The starting design is an antibody Fv that sits across a charged, largely helical face of 4a-hydroxytetrahydrobiopterin dehydratase from an unclassified Streptomyces. Every structure and effect on binding described here comes from prediction, not laboratory measurement.

Target: MPSEPLSQKEIEDRLRELPGWSFEDDRIHRTYRLGSHRAAGAFVAHVCVVQDELNHHSDLTLGYDTVRLAVNSHDAGGRVTEKDFALAERVQALAPAHGAH

Starting design: VH: DVQLQESGPSLVKPSQTLSLTCSVTGDSIEDFSWSWIRKFPGNRLEYMGYVHSDGSTYYNPSLKSRISITRDTSKNQYYLDLNSVTTEDTATYYCANRFLRYWGQGTLVTVSA VL: DIVLTQSPATLSVTPGNSVSLSCRASQSVNGSVHWYQQKSHESPRLLIKYVDVRASGIPSRFRGRGRGTRFRLSINSVETEDFGMYFCQQEDDNLYTFGGGTKLEIK

Backbone model:
């Protein structure tokens, strides 16, 4: 069954528990800062593992000491769904172990 | 914060329609999707269906011919109607949002002659 | 439909000891498995979302893990407030299904 898009209010409600994540241009996104380029690379590697486990992938950008994620659901017409929040919640929970801010 | 409260009869006779109301406070119901869940006496939980924020509905195929979920946005309420009940429909009925983050307290409905 | 089978049906434990509850899916589930606690006369309470993410306010003694068809909820050093029913739930399919539950009771 297809994933149904979340309403604006549902997205806002879910973002209240995800500090640092924002909704813009039909995507949720966040930039994490890390203590070094090596730490940012390790964080990206862990994020890739989570994305493969969920079979749901973001636009993932590694900078020098930053990692940016931006995601929506193509099978829902490029809108935000529960699957995007599953990814955001998993990444947010693993970020402290990497020192990601 | 969102709060949900079920109301309706506690006893329904076989072959009748079970009708429940969920009253929602803290948010406007047109902004969210809302569901009904029931828990049978043996602790089995069943997801019954939901009404989407756009007003469309989705029903558990096992209930499709008997179930209706509707809403009244002016009263901030949504409703469950389950037709042609039998004693096997005896359960505690919960209202909740679609993704089960907010739950009502539940109401026991007994179907008995 | 994705069938979730929980085991054991009942788990007796002395407070202070640790337990692990099992949830097995009839087919692979892509990380949308959640765990609920339900105490007597209460509605279900979300404990763990997305396999291993604790919901807000949930003590660190509750931990989830798993992938594919096998999922577990661990409770380290069980406290007296932890007794009750535990359900796993999947939302990888639009028709949500629940496990049959595990009752955690005092030994």
């Amino acid at each position: 069954m297809p994933s149904e898009p979340l309403s604006q209010k549902e997205i806002e409600d879910r973002l209240r528990e995800l500090p640092g994540w924002s909704f813009e241009d039909d995507r949720i996104h966040r930039t994490y800062r890390l203590g070094s380029h090596r730490a940012a690379g390790a964080f990206v590697a862990h994020v890739c593992v989570v994305q493969d486990e969920l079979n749901h992938h973001s636009d993932l950008t590694l900078g020098y000491d930053t990692v940016r994620l931006a995601v929506n659901s193509h099978d829902a017409g490029g809108r935000v769904t529960e699957k995007d929040f599953a990814l955001a919640e998993r990444v947010q929970a693993l970020a402290p172990a990497h020192g990601a801010h | 914060d969102v709060q949900l409260q079920e109301s309706g009869p506690s006893l329904v006779k076989p072959s009748q329609t079970l009708s429940l109301t969920c009253s929602v406070t803290g948010d406007s119901i047109e902004d969210f999707s809302w569901s009904w869940i029931r828990k049978f006496p043996g602790n089995r939980l069943e997801y019954m269906g939901y009404v989407h924020s756009d007003g469309s509905t989705y029903y558990n195929p096992s209930l499709k011919s008997r179930i209706s979920i509707t809403r009244d946005t002016s009263k901030n309420q949504y409703y469950l109607d389950l037709n042609s009940v039998t004693t096997e429909d005896t359960a505690t009925y919960y209202c909740a949002n679609r993704f089960l983050r907010y739950w009502g307290q539940g109401t026991l409905v007994t179907v008995s002659a | 439909d994705i069938v979730l089978t929980q085991s054991p049906a009942t788990l007796s434990v002395t407070p202070g000891n640790s337990v692990s509850l099992s949830c097995r899916a009839s087919q692979s589930v892509n990380g949308s498995v959640h765990w609920y606690q339900q105490k007597s006369h209460e509605s279900p309470r979300l404990l763990i979302k997305y396999v291993d993410v604790r919901a807000s306010g949930i003590p660190s003694r509750f931990r989830g893990r798993g992938r594919g068809t096998r999922f577990r909820l661990s409770i380290n050093s069980v406290e007296t407030e932890d007794f009750g029913m535990y359900f796993c739930q999947q939302e990888d399919d639009n028709l949500y299904t629940f496990g049959g539950g595990t009752k955690l009771e005092i030994k």

Numbering runs sequentially along each chain. The heavy chain covers the target's N-terminal loop and the helix carrying K9, E10 and D13. The light chain lies mainly along the target helix from E82 to A93. This design is our first incumbent, the best so far, on which mutants are built.

The first mutant combines heavy-chain R98N and R101K in CDR-H3. R98 forms a salt bridge with target E4, while R101 sits near the like-charged target R14. Engineered into the incumbent, the pair is predicted to loosen binding. N98 hydrogen-bonds to target E10 and K101 pairs with target E17, but target E4 loses both its salt bridge and a hydrogen bond from heavy-chain Y50. Neither edit can be singled out.

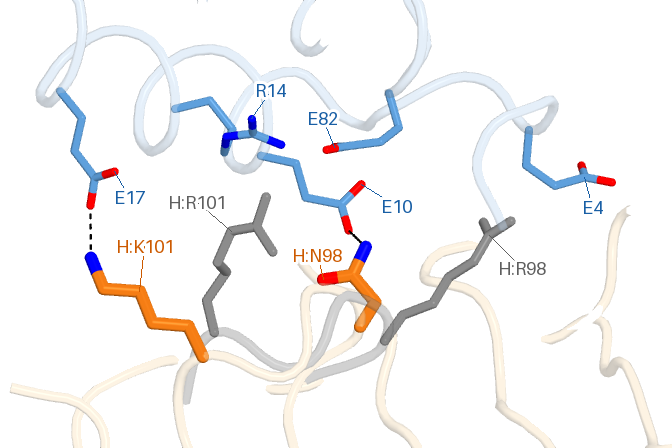
Heavy-chain R98N and R101K, with old side chains gray, new ones orange, and target E4, E10, R14 and E17 blue. Only one of the repeated predictions is pictured each time, with dashes for its possible hydrogen bonds; a bond that most other predictions lack is treated as absent in the text.

Next come heavy-chain S56N, at a position with no steady contact, and F99W, whose original ring rests on target L6 and E82. Against the incumbent, they are predicted to leave binding about the same. N56 stays free, and W99 keeps both partners while adding target E10, apparently to little benefit. The incumbent stays.

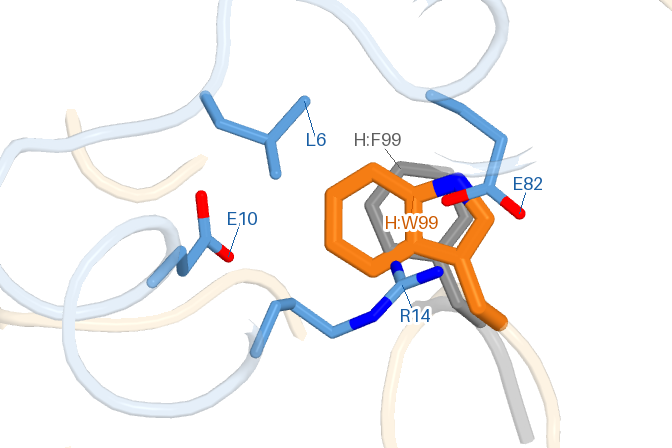
Heavy-chain F99W with target L6, E10, R14 and E82.

Heavy-chain F32V shrinks a CDR-H1 side chain lying against target K9, E10 and D13, while heavy-chain R98G removes the partner of target E4. This mutant is a far weaker binder in the model. No reliable pose emerges, so contacts cannot explain the result, though valine plausibly covers less of the helix than phenylalanine.

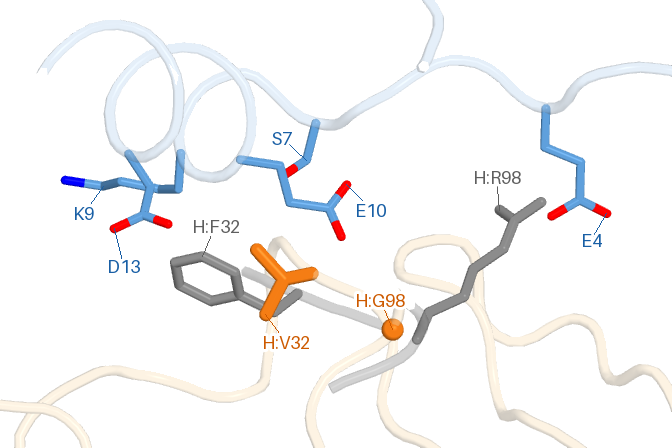
Heavy-chain F32V and R98G laid onto the incumbent's pose, with target E4, K9, E10 and D13.

Heavy-chain R101E reverses the charge near target R14, and light-chain K49H replaces a framework lysine bridging target E17 and E89. The model estimates that these edits diminish binding. The glutamate only grazes R14, and the histidine only grazes E89. Shorter and mostly neutral, histidine is probably a poor substitute between two acids.

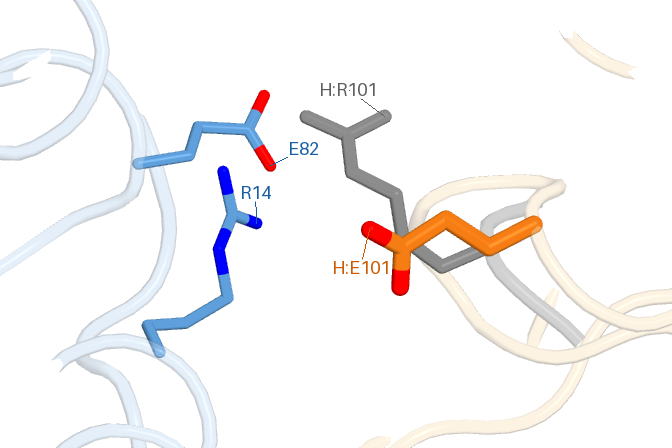
Heavy-chain R101E with target R14 and E82.

The binder is next altered by light-chain K49H with heavy-chain D31A and F32N. D31 touches target K9 and makes a backbone hydrogen bond to target S7, beside F32 on the helix. The predicted grip is greatly loosened. The binder has no dependable placement, and the edits cannot be separated, although both mutants lacking F32 share this fate.

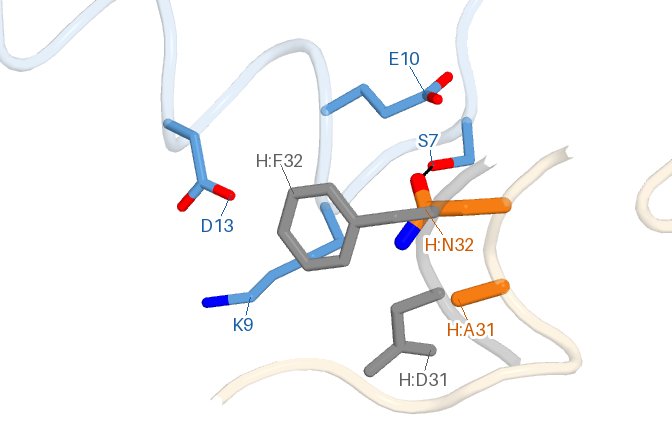
Heavy-chain D31A and F32N with target S7, K9, E10 and D13.

Another mutant joins heavy-chain I29V and R98G to light-chain D52L. I29 has no steady contact, R98 pairs with target E4, and D52 in CDR-L2 pairs with target R90. Built into the incumbent, these edits tighten predicted binding, and all three carry forward. L52 still lies against R90, perhaps suiting the arginine's hydrocarbon stem. Heavy-chain Y50 and F99 gain contacts with target M1, and heavy-chain R101 no longer crowds target R14. Glycine may make room for this rearrangement. Whichever edit helps, the two lost salt bridges appear dispensable here.

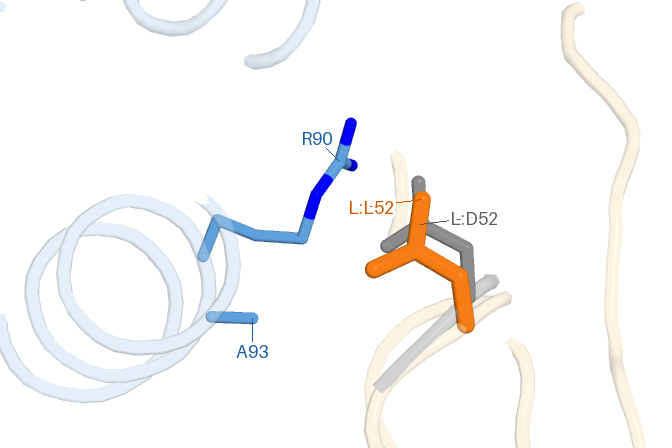
Light-chain D52L with target R90 and A93.

Heavy-chain Y50F removes a hydroxyl bonded to the backbone of target M1, and heavy-chain G98D replaces a glycine that just brushes M1. Against the new incumbent, the result is predicted to be a much poorer binder. The pose shifts: F50 rests on target E4, and D98 lands near target E10, which loses its backbone hydrogen bond from heavy-chain S33. Charge repulsion and the missing hydroxyl may both contribute.

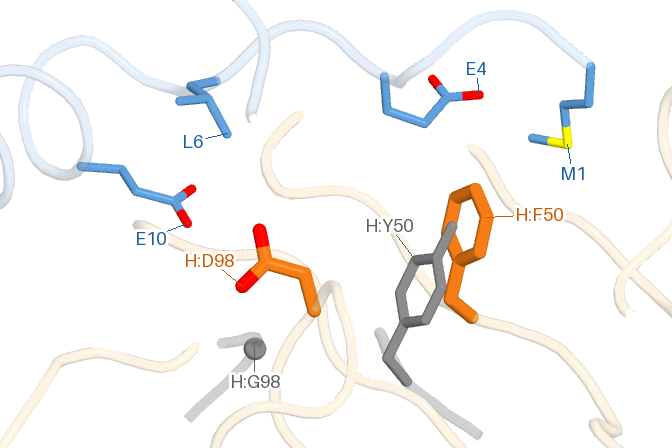
Heavy-chain Y50F and G98D with target M1, E4, L6 and E10.

Heavy-chain S56N returns alongside light-chain S32N and E91Y. Neither serine has a steady contact, while E91 in CDR-L3 touches target P2 and sits near the like-charged target E82. This mutant is a stronger predicted binder and becomes the incumbent. Y91 lies against E82, N32 skims target A86, and N56 remains free. Trading repulsion for aromatic packing is the likeliest reason, though that edit is not tested alone.

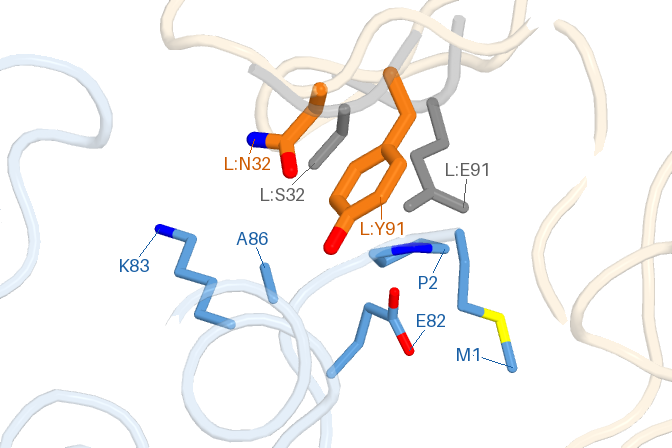
Light-chain E91Y and S32N with target P2, E82, K83 and A86.

Heavy-chain F99W is now combined with light-chain V51L and Y91H. F99 touches target M1, L6 and E82, V51 grazes target R90, and Y91 rests on target E82. The model estimates sharply diminished binding. In a shifted pose, W99 exchanges target L6 for R14, H91 moves to target M1, and L51 brushes target E53. Since tryptophan was tolerated earlier, the other edits or the combination may be responsible.

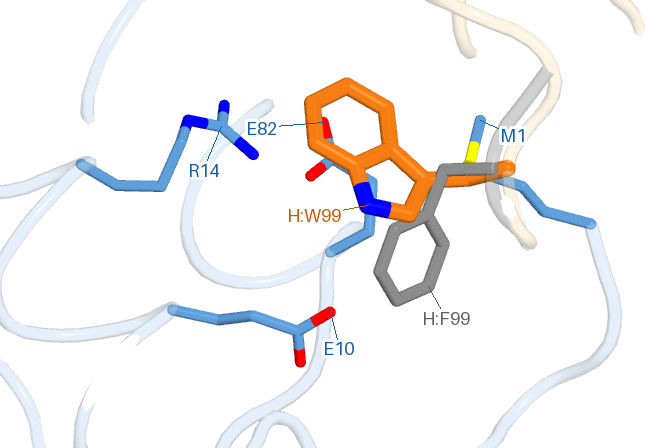
Heavy-chain F99W, with the old binder laid onto the new pose, and target M1, E10, R14 and E82.

The incumbent then receives heavy-chain D31H with light-chain L52Y and Y91K. D31 has a salt bridge to target K9, while L52 and Y91 lean on target R90 and E82. The modelled grip is loosened. H31 keeps its packing without the bridge, Y52 stays on R90, and K91 gains a salt bridge to E82. That new pairing may not offset losses elsewhere, including the hydrogen bonds from heavy-chain S33 to target E10.

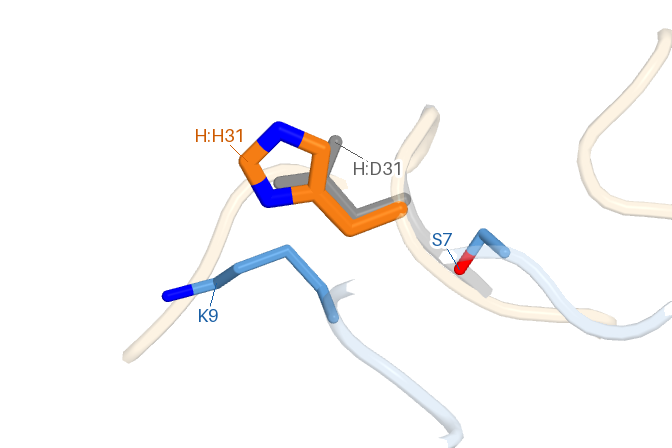
Heavy-chain D31H with target S7 and K9.

Heavy-chain S33T and H52M come with light-chain V53P. S33 hydrogen-bonds to target E10, H52 touches target E4 and bonds to the backbone of target P5, and V53 meets target R90. Together, the edits loosen predicted binding greatly. T33 keeps its bonds, M52 loses the one to P5, and P53 contacts target E89 and A93 instead. The missing bond and proline's constrained backbone are both plausible causes.

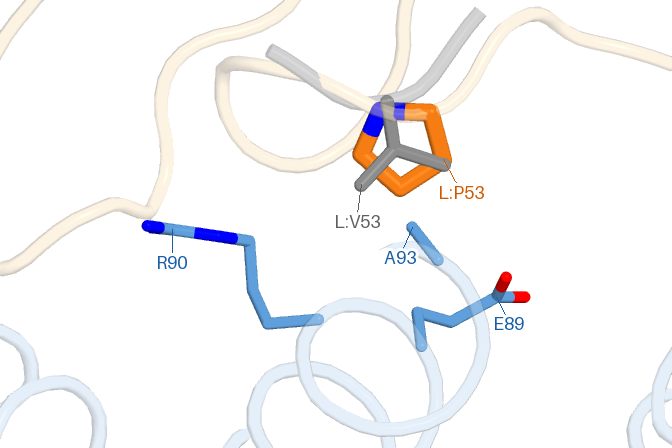
Light-chain V53P with target E89, R90 and A93.

Heavy-chain D54S in CDR-H2 and light-chain V33L in CDR-L1 change residues with no steady target contact. Against the incumbent, they are predicted to make a better binder, and both are kept. Neither new residue engages the target, so contacts do not explain the gain. Loop support or reduced negative charge near an acidic surface might play a part.

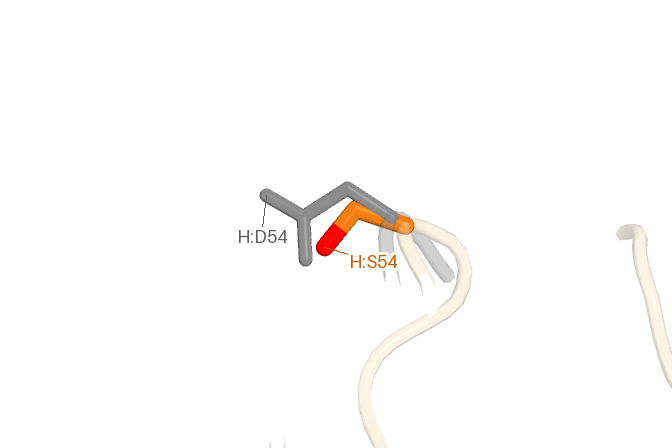
Heavy-chain D54S, with no target residue close enough to draw.

Light-chain G31K and Y91P replace a glycine skimming target E53 and L54, and a tyrosine that now touches target P2 and hydrogen-bonds to target E82. This mutant is computed to be a far weaker binder. K31 reaches E53 but sits near the positive target R90, while P91 merely brushes target M1. Light-chain K49 also loses its bridge to target E17. Repulsion and the lost ring could both matter.

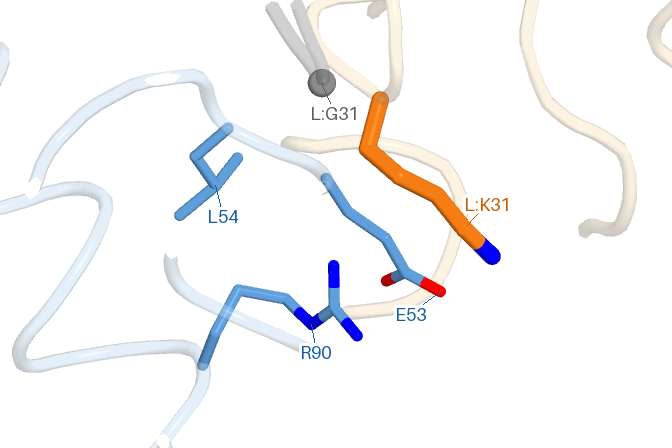
Light-chain G31K with target E53, L54 and R90.

Light-chain Y50S is paired with light-chain L95G. Y50 hydrogen-bonds to target R14 and E82 and covers target A86, E89 and R90, whereas L95 has no steady contact. The model estimates that the pair diminishes binding. S50 retains only R90, probably because serine is too short to span both helices, though G95 could also make its loop floppier.

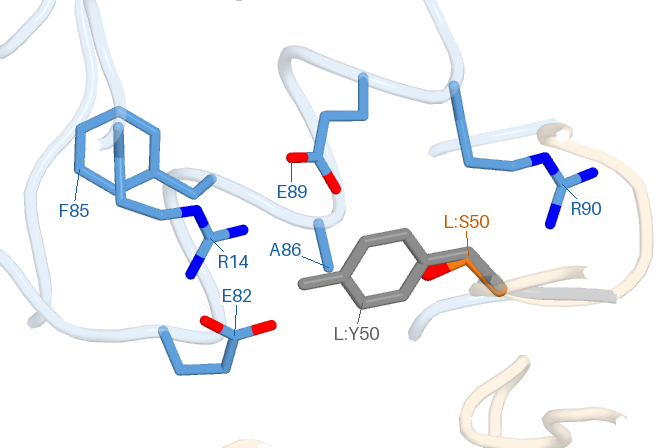
Light-chain Y50S with target R14, E82, A86, E89 and R90.

The binder is altered by heavy-chain D31Q, beside target S7 and K9, and light-chain L52G, against target R90. Its predicted grip is much looser. Q31 preserves the old contacts, while G52 no longer holds the target. This points toward the missing leucine without isolating it.

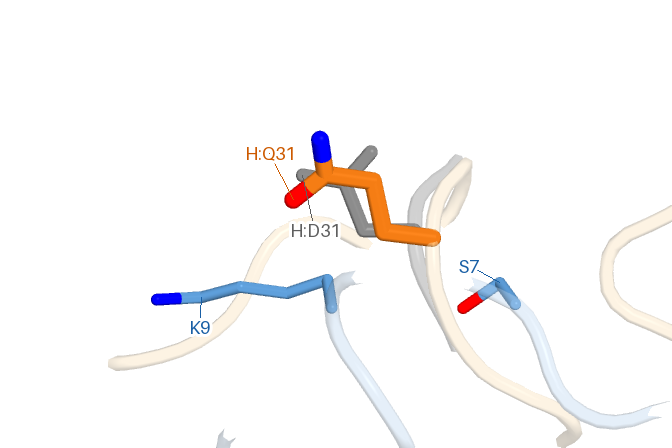
Heavy-chain D31Q with target S7 and K9.

The best design overall carries heavy-chain I29V, D54S, S56N and R98G, plus light-chain S32N, V33L, D52L and E91Y. It is predicted to bind far better than the start, with a confidently modelled interface.

Final design: VH: DVQLQESGPSLVKPSQTLSLTCSVTGDSVEDFSWSWIRKFPGNRLEYMGYVHSSGNTYYNPSLKSRISITRDTSKNQYYLDLNSVTTEDTATYYCANGFLRYWGQGTLVTVSA VL: DIVLTQSPATLSVTPGNSVSLSCRASQSVNGNLHWYQQKSHESPRLLIKYVLVRASGIPSRFRGRGRGTRFRLSINSVETEDFGMYFCQQYDDNLYTFGGGTKLEIK

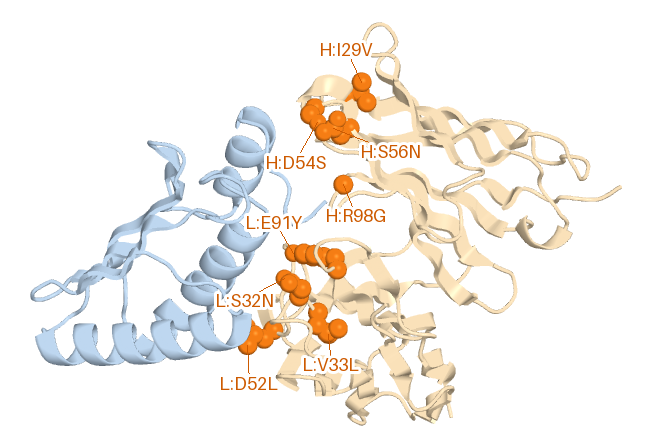
The final complex, with the target pale blue, the binder pale orange, and side chains that differ from the start as orange spheres.

Against this target, the predictions favor aromatic packing supported by well-placed polar bonds, although grouped edits leave each position's role an inference. In the heavy chain, that means F32 on the target's K9 to D13 stretch, an aromatic at 99 against target L6 and E82, and S33 bonded to target E10. Heavy-chain Y50 and H52 supply hydrogen bonds to the target's N-terminal backbone, and glycine suits position 98. In the light chain, the predictions favor tyrosines at 50 and 91 around target E82, lysine at 49 between target E17 and E89, and aliphatic side chains at 52 and 53 against target R90.

They disfavor acids beside target E10 or E82, added positive charge near target R90, prolines at light-chain 53 or 91, and trimming the side chains that cover the helices. A new salt bridge is no assurance of better predicted binding when existing packing or hydrogen bonds are lost along the way.